Interviewer: The target is fucose-binding lectin II (PA-IIL): MAKQGVFTLPANISFGVTAYANSQYTETLTVLVDGVSKGTFSGTGANEVSLGHKVFNSGKGAIQVTVSAHGSASDLVSTQVVLGGKANFALLASEDGGDGDYNDCVAILNWAIG

The starting nanobody, numbered sequentially, is: QVQLQESGGGLVQAGGSLRLSCAASGSILFINIMGWYRQAPGKQRELVAHSLSDGNTDYADSVKGRFTISRDNAKNTVYLQMNSLKPEDTAVYYCNAQAILYTYELKAYWGQGTQVTVSS

Backbone model:
Amino acid sequence: MAKQGVFTLPANISFGVTAYANSQYTETLTVLVDGVSKGTFSGTGANEVSLGHKVFNSGKGAIQVTVSAHGSASDLVSTQVVLGGKANFALLASEDGGDGDYNDCVAILNWAIG
Amino acid sequence: QVQLQESGGGLVQAGGSLRLSCAASGSILFINIMGWYRQAPGKQRELVAHSLSDGNTDYADSVKGRFTISRDNAKNTVYLQMNSLKPEDTAVYYCNAQAILYTYELKAYWGQGTQVTVSS
């Protein structure tokens, strides 16, 4: 199975990350660029609670996103798509061991920005 | 291999204080989250406090204002200062660390637990 939560972006571009939670546990999402943590999103709530939006630089283009909740590393599913040949998205969802609906933390990465 | 070494538990009277420590060792690229959970007999394990690598902290409501978490990133060590202890704080306290290994996998690690007993 392909490694989840790992994305290749063009080098030296800005990209956006938006995250949401659907969990009784505090969800912590971490964005790493080239192996270095550049920021986190954190929160809890039942109905697509916003964890915010942040902009990052892609560095050399090696992007990793991880999710943790309740003392465990969350299971991730992810994909990378291009809509209309122009709009780039990386999509991520996580499951922290509950009902298997993979909505505990949801994240969207998109580029180009600006 | 990552190992967590806990210390500082024990028996204390209500109103007293204890300080727990937990040090992580092994082949770790980056520790993202370190913190403490506790489990009392017949109850599910619950978060007490955790500290993110960026300095943000989170506490259970039942311990806010009494417990303080701190973290020494150079030593990969987390501390829990527990003041104004109550009998309901009696539990086994577990250190938890979420680390990114050199394989870039995120893994969670748990300590063996240390007993805290608060007598009235």

Designer: All structures and binding effects discussed here are computed, not measured.

Interviewer: The first trial puts Q98V and T103P into the binder's CDR3. Does that enhance binding?

Designer: Yes, it is predicted to. Q98 hydrogen-bonded to target S68 and rested against G71 and S72, whereas valine only grazes S68 and G71. Proline gives up the backbone hydrogen bond from T103 to target K3, while binder Y104 gains packing on target Q64. Proline may stiffen the loop usefully, though the contacts alone hardly explain the gain. This becomes the parent, the best design so far, on which further mutations are made.

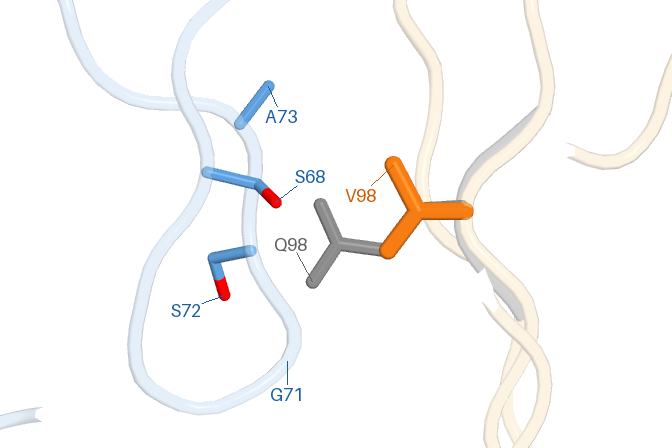
Q98V beside target S68, G71, S72 and A73, with the old side chain gray, the new one orange and target residues blue. Here and below, any dashes link polar atoms that lie close in one sampled model; the description keeps to bonds found in a majority of the models.

Interviewer: Which direction does affinity move with D58G in CDR2 and I100L in CDR3?

Designer: Downward, in the prediction. D58 hydrogen-bonded to target T26, and I100 lay against target L32. Glycine has no side chain to make that bond, and leucine branches differently from isoleucine. The variant cannot be placed reliably, so either could be responsible.

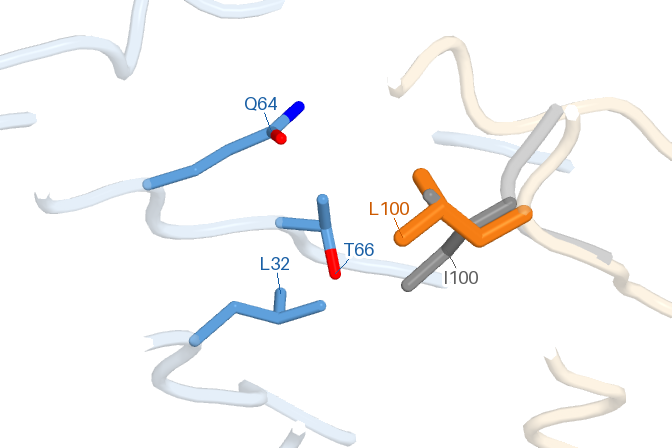
I100L with target L32, Q64 and T66.

Interviewer: Is the version with I33M in CDR1 and L106T in CDR3 a better binder than the parent?

Designer: No, it is modelled as a poorer one. I33 packed against target T28, but methionine leaves it and only brushes G71. L106 covered target T66 and A73, while the shorter threonine reaches just T66. Both changes seem to thin the nonpolar packing.

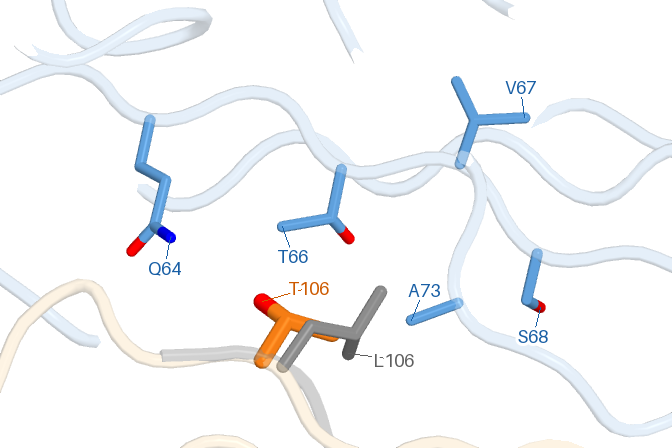
L106T with target Q64, T66, V67, S68 and A73.

Interviewer: Where does D54Q, in CDR2, land relative to the parent?

Designer: Below it in predicted binding. D54 hydrogen-bonded to target T40. Glutamine is longer and uncharged, and may not reproduce that bond in this parent, but the modelled complex is too uncertain to tell.

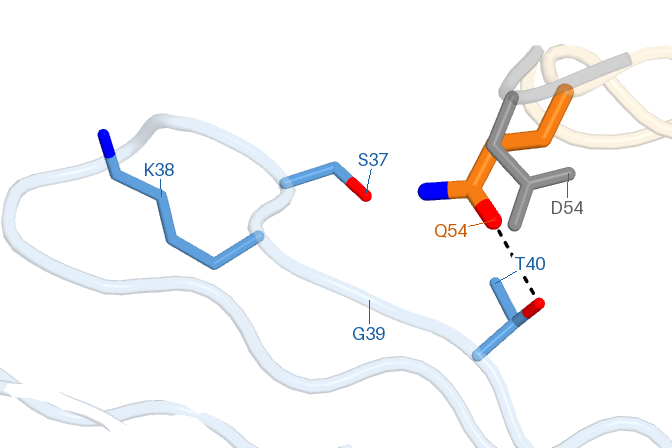
D54Q with target S37, K38, G39 and T40.

Interviewer: Does V98D enhance binding?

Designer: No, it reduces predicted binding. Aspartate replaces valine's light touch with a hydrogen bond to target S68. Elsewhere, binder S53 gains a bond to target S37, and D54 settles against target T40. Those additions don't explain a loss; perhaps shielding a charge from water costs more than they return.

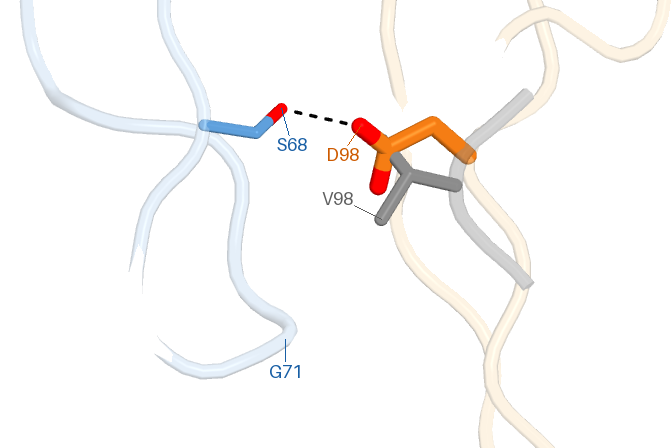
V98D with target S68 and G71.

Interviewer: Which way does affinity go with N96Y and Y104L, both in CDR3?

Designer: Sharply downward, by the computation. N96 sat against target G71 and hydrogen-bonded to its backbone. Y104 lay across target K3, V6 and Q64, with a backbone bond to Q64. No dependable pose emerges. Tyrosine may be too bulky at 96, or leucine may cover too little at 104.

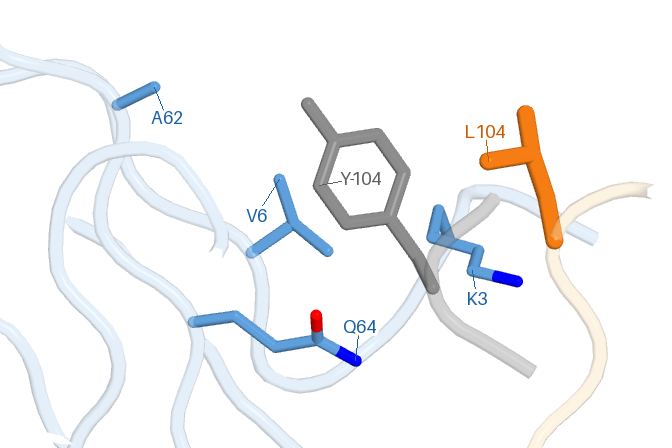
Y104L, with the variant laid onto the parent's pose, beside target K3, V6, A62 and Q64.

Interviewer: Do V98D and P103T together make a better binder?

Designer: No, a far poorer one is predicted, and its position on the target is unresolved. In the parent, V98 only skims target S68 and G71, and P103 has no lasting contact. Since V98D alone does less harm, proline seems to help, at least alongside aspartate, possibly by shaping the loop.

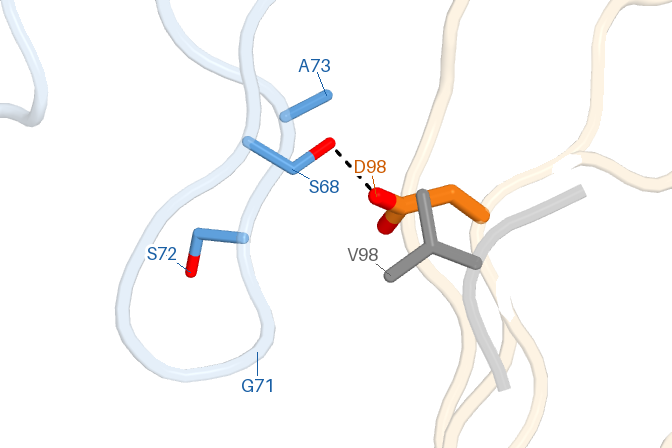
V98D with target S68, G71, S72 and A73.

Interviewer: Where does the variant with I33T and Y104R land?

Designer: Below the parent, as modelled, with no trustworthy pose. Threonine offers target T28 less nonpolar surface than isoleucine did. Arginine replaces the ring that covered target K3, V6 and Q64, and could put a positive charge near that lysine. Either might account for the decline.

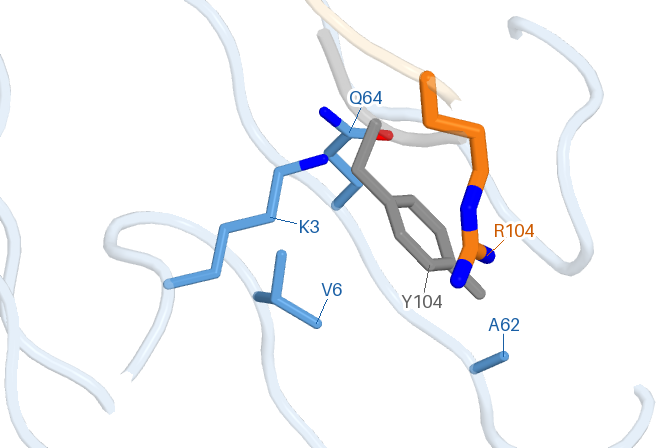
Y104R with target K3, V6, A62 and Q64.

Interviewer: Does the combination of N32H in CDR1 and L52D in CDR2 enhance binding?

Designer: Yes, greatly, according to the prediction. N32 contacted only target T30. Histidine hydrogen-bonds to target T30, T66 and S68 and to the backbone of T28 and S68, and packs against T28, L29, T66, V67 and S68. A flat ring that both donates and accepts hydrogen bonds plausibly suits these hydroxyl-rich strands.

L52 rested on target T28 and T40; aspartate stays against T40 and hydrogen-bonds to it. Binder F30 also gains packing on target T30 and L32, and S53 bonds to target S37. The credit belongs to the pair, and this is the new parent.

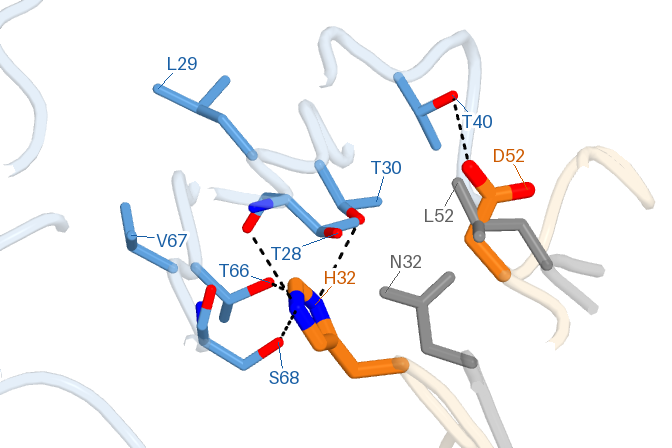
N32H and L52D with target T28, L29, T30, T40, T66, V67 and S68.

Interviewer: Which direction does affinity take with H32N and L106P?

Designer: Predicted affinity falls steeply. Histidine's network shrinks to a hydrogen bond with target T66, and proline hardly reaches the T66 and A73 that leucine covered. Binder V98 picks up target S72, but N56 loses its bond to target T40 and Y104 its packing on target K3. The interface appears to loosen broadly.

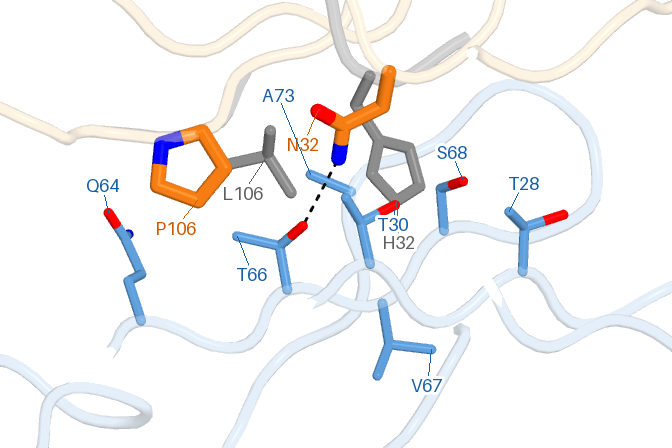
H32N and L106P with target T28, T30, Q64, T66, V67, S68 and A73.

Interviewer: Is H32N with S53D, in CDR2, a better binder than the parent?

Designer: No, it is expected to be much poorer. Asparagine keeps only a hydrogen bond to target T30, while aspartate preserves serine's bond to target S37. Binder D52 loses packing on target T40, and V98 on target S68. Losing histidine is the likelier cause, though the added charge could contribute.

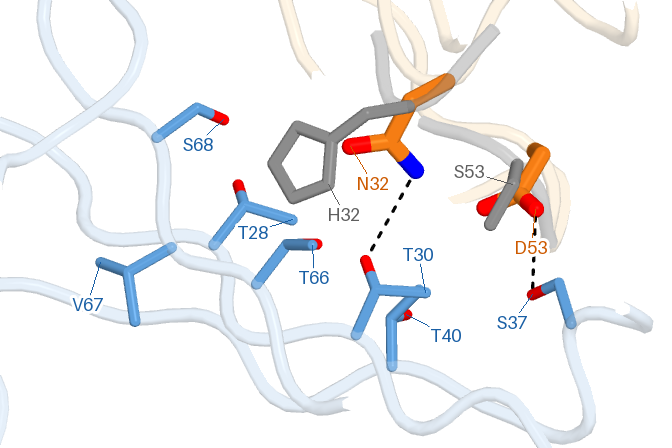
H32N and S53D with target T28, T30, S37, T40, T66, V67 and S68.

Interviewer: Where does H32R, paired with K107V in CDR3, land?

Designer: Far below the parent in modelled binding, without a credible placement. Long, charged arginine may not fit where histidine bridged the target strands carrying T28 and T66. K107 only grazed target A73, which makes position 32 the stronger suspect, although nothing separates the two.

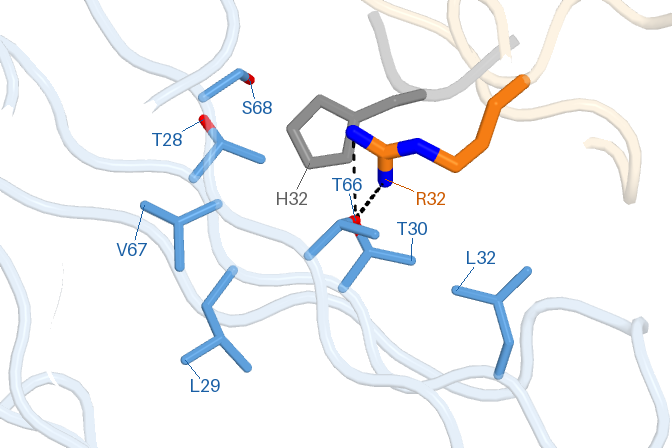
H32R with target T28, L29, T30, L32, T66, V67 and S68.

Interviewer: Do V98H and A108S, in CDR3, enhance binding?

Designer: No, they greatly reduce predicted binding. In this parent V98 nestles against target S68, G71 and A73, and A108 against target S72. Both replacements are larger and more polar, which may disturb a close fit, but the pose is too doubtful to show it.

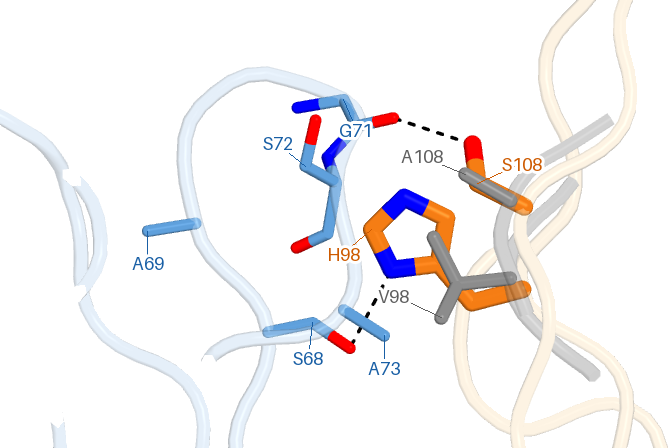
V98H and A108S with target S68, A69, G71, S72 and A73.

Interviewer: How does affinity move with L106R and K107R?

Designer: A long way down, in the prediction, and the binder finds no convincing position. K107R keeps the charge at a marginal contact with target A73. L106R puts a charge where leucine covered target T66 and A73, so it looks the more disruptive, though that is an inference.

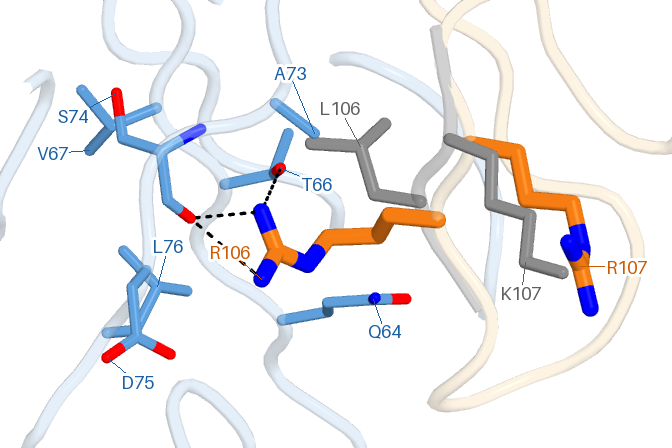
L106R and K107R with target Q64, T66, V67, A73, S74, D75 and L76.

Interviewer: Is the version with S53Y and D54N a better binder?

Designer: No, it is computed to be far poorer. S53 hydrogen-bonded to target S37. D54 lay on target G39 and T40, bonding to the side chain and backbone of T40. Tyrosine could crowd this edge, and asparagine exchanges an acceptor for a donor, but no reliable pose distinguishes these explanations.

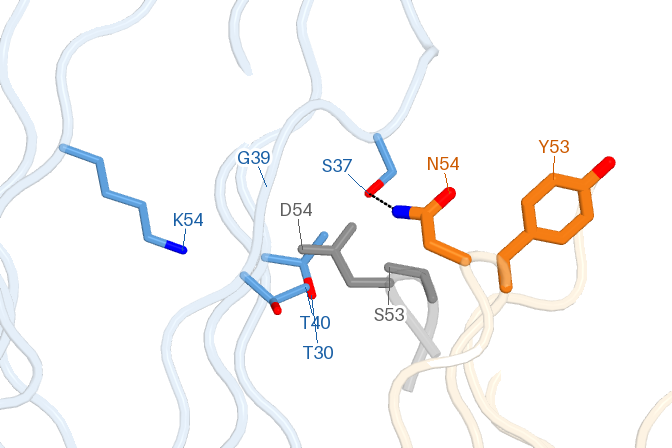
S53Y and D54N with target T30, S37, G39, T40 and K54.

Interviewer: Where does the variant with S53R and N96D land?

Designer: Far below the parent in predicted affinity, with its placement uncertain. Arginine is much longer than the serine that bonded to target S37. Aspartate keeps the shape of N96 but lacks its amide donor, which the bond to the backbone of target G71 may need. Either could be at fault.

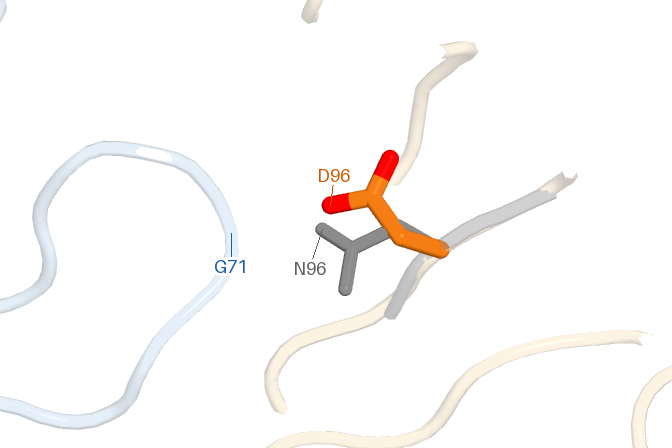
N96D, with the variant laid onto the parent's pose, beside target G71.

Interviewer: Does D54Q enhance binding in the current parent?

Designer: Yes, it is predicted to. Glutamine keeps the packing on target G39 and T40, but trades aspartate's hydrogen bonds to T40 for bonds to the side chain and backbone of target S37. The same mutation was unfavorable before N32H and L52D. With binder D52 now bonding to T40, position 54 may be free to reach elsewhere, and removing a charge close to D52 may help too. The mutation is kept.

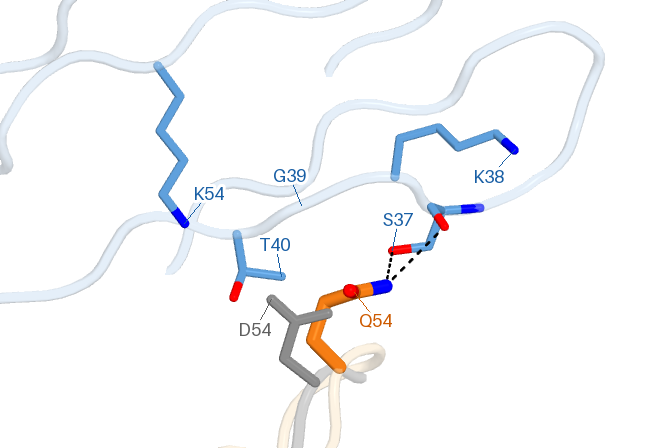
D54Q with target S37, K38, G39, T40 and K54.

Interviewer: Which design is best overall?

Designer: That one, carrying N32H, L52D, D54Q, Q98V and T103P. It has a confidently modelled interface and is predicted to bind far better than the start.

Its sequence is: QVQLQESGGGLVQAGGSLRLSCAASGSILFIHIMGWYRQAPGKQRELVAHSDSQGNTDYADSVKGRFTISRDNAKNTVYLQMNSLKPEDTAVYYCNAVAILYPYELKAYWGQGTQVTVSS

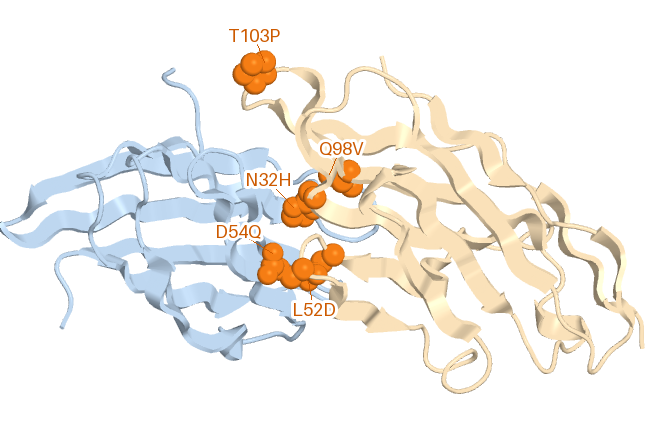
The final complex, with the target pale blue, the binder pale orange and side chains that differ from the start as orange spheres.

Interviewer: What does this target want from a binder?

Designer: The predictions favor histidine at binder position 32, bridging the strands that carry target T28, T30, T66 and S68, with nonpolar F30 and I33 alongside. In CDR2 they favor modest polar side chains: D52 and N56 bonding to target T40, S53 and Q54 to target S37, and D58 to target T26. Glutamine at 54 pays off only with H32 and D52 present.

At the target's G71 to A73 loop, they favor the amide of N96 and small nonpolar V98 and A108, with framework Y37 and W110 resting on G71. Further along CDR3, they favor proline at 103, aromatic Y104 over target K3 and V6, and leucine at 106 over target T66 and A73.

They argue against replacing H32, bulk at 53 or 96, charge at 98, 104 or 106, and shortening L106, although most of that evidence comes from paired mutations. An extra hydrogen bond is not enough to improve predicted binding: the side chain also has to suit its surroundings.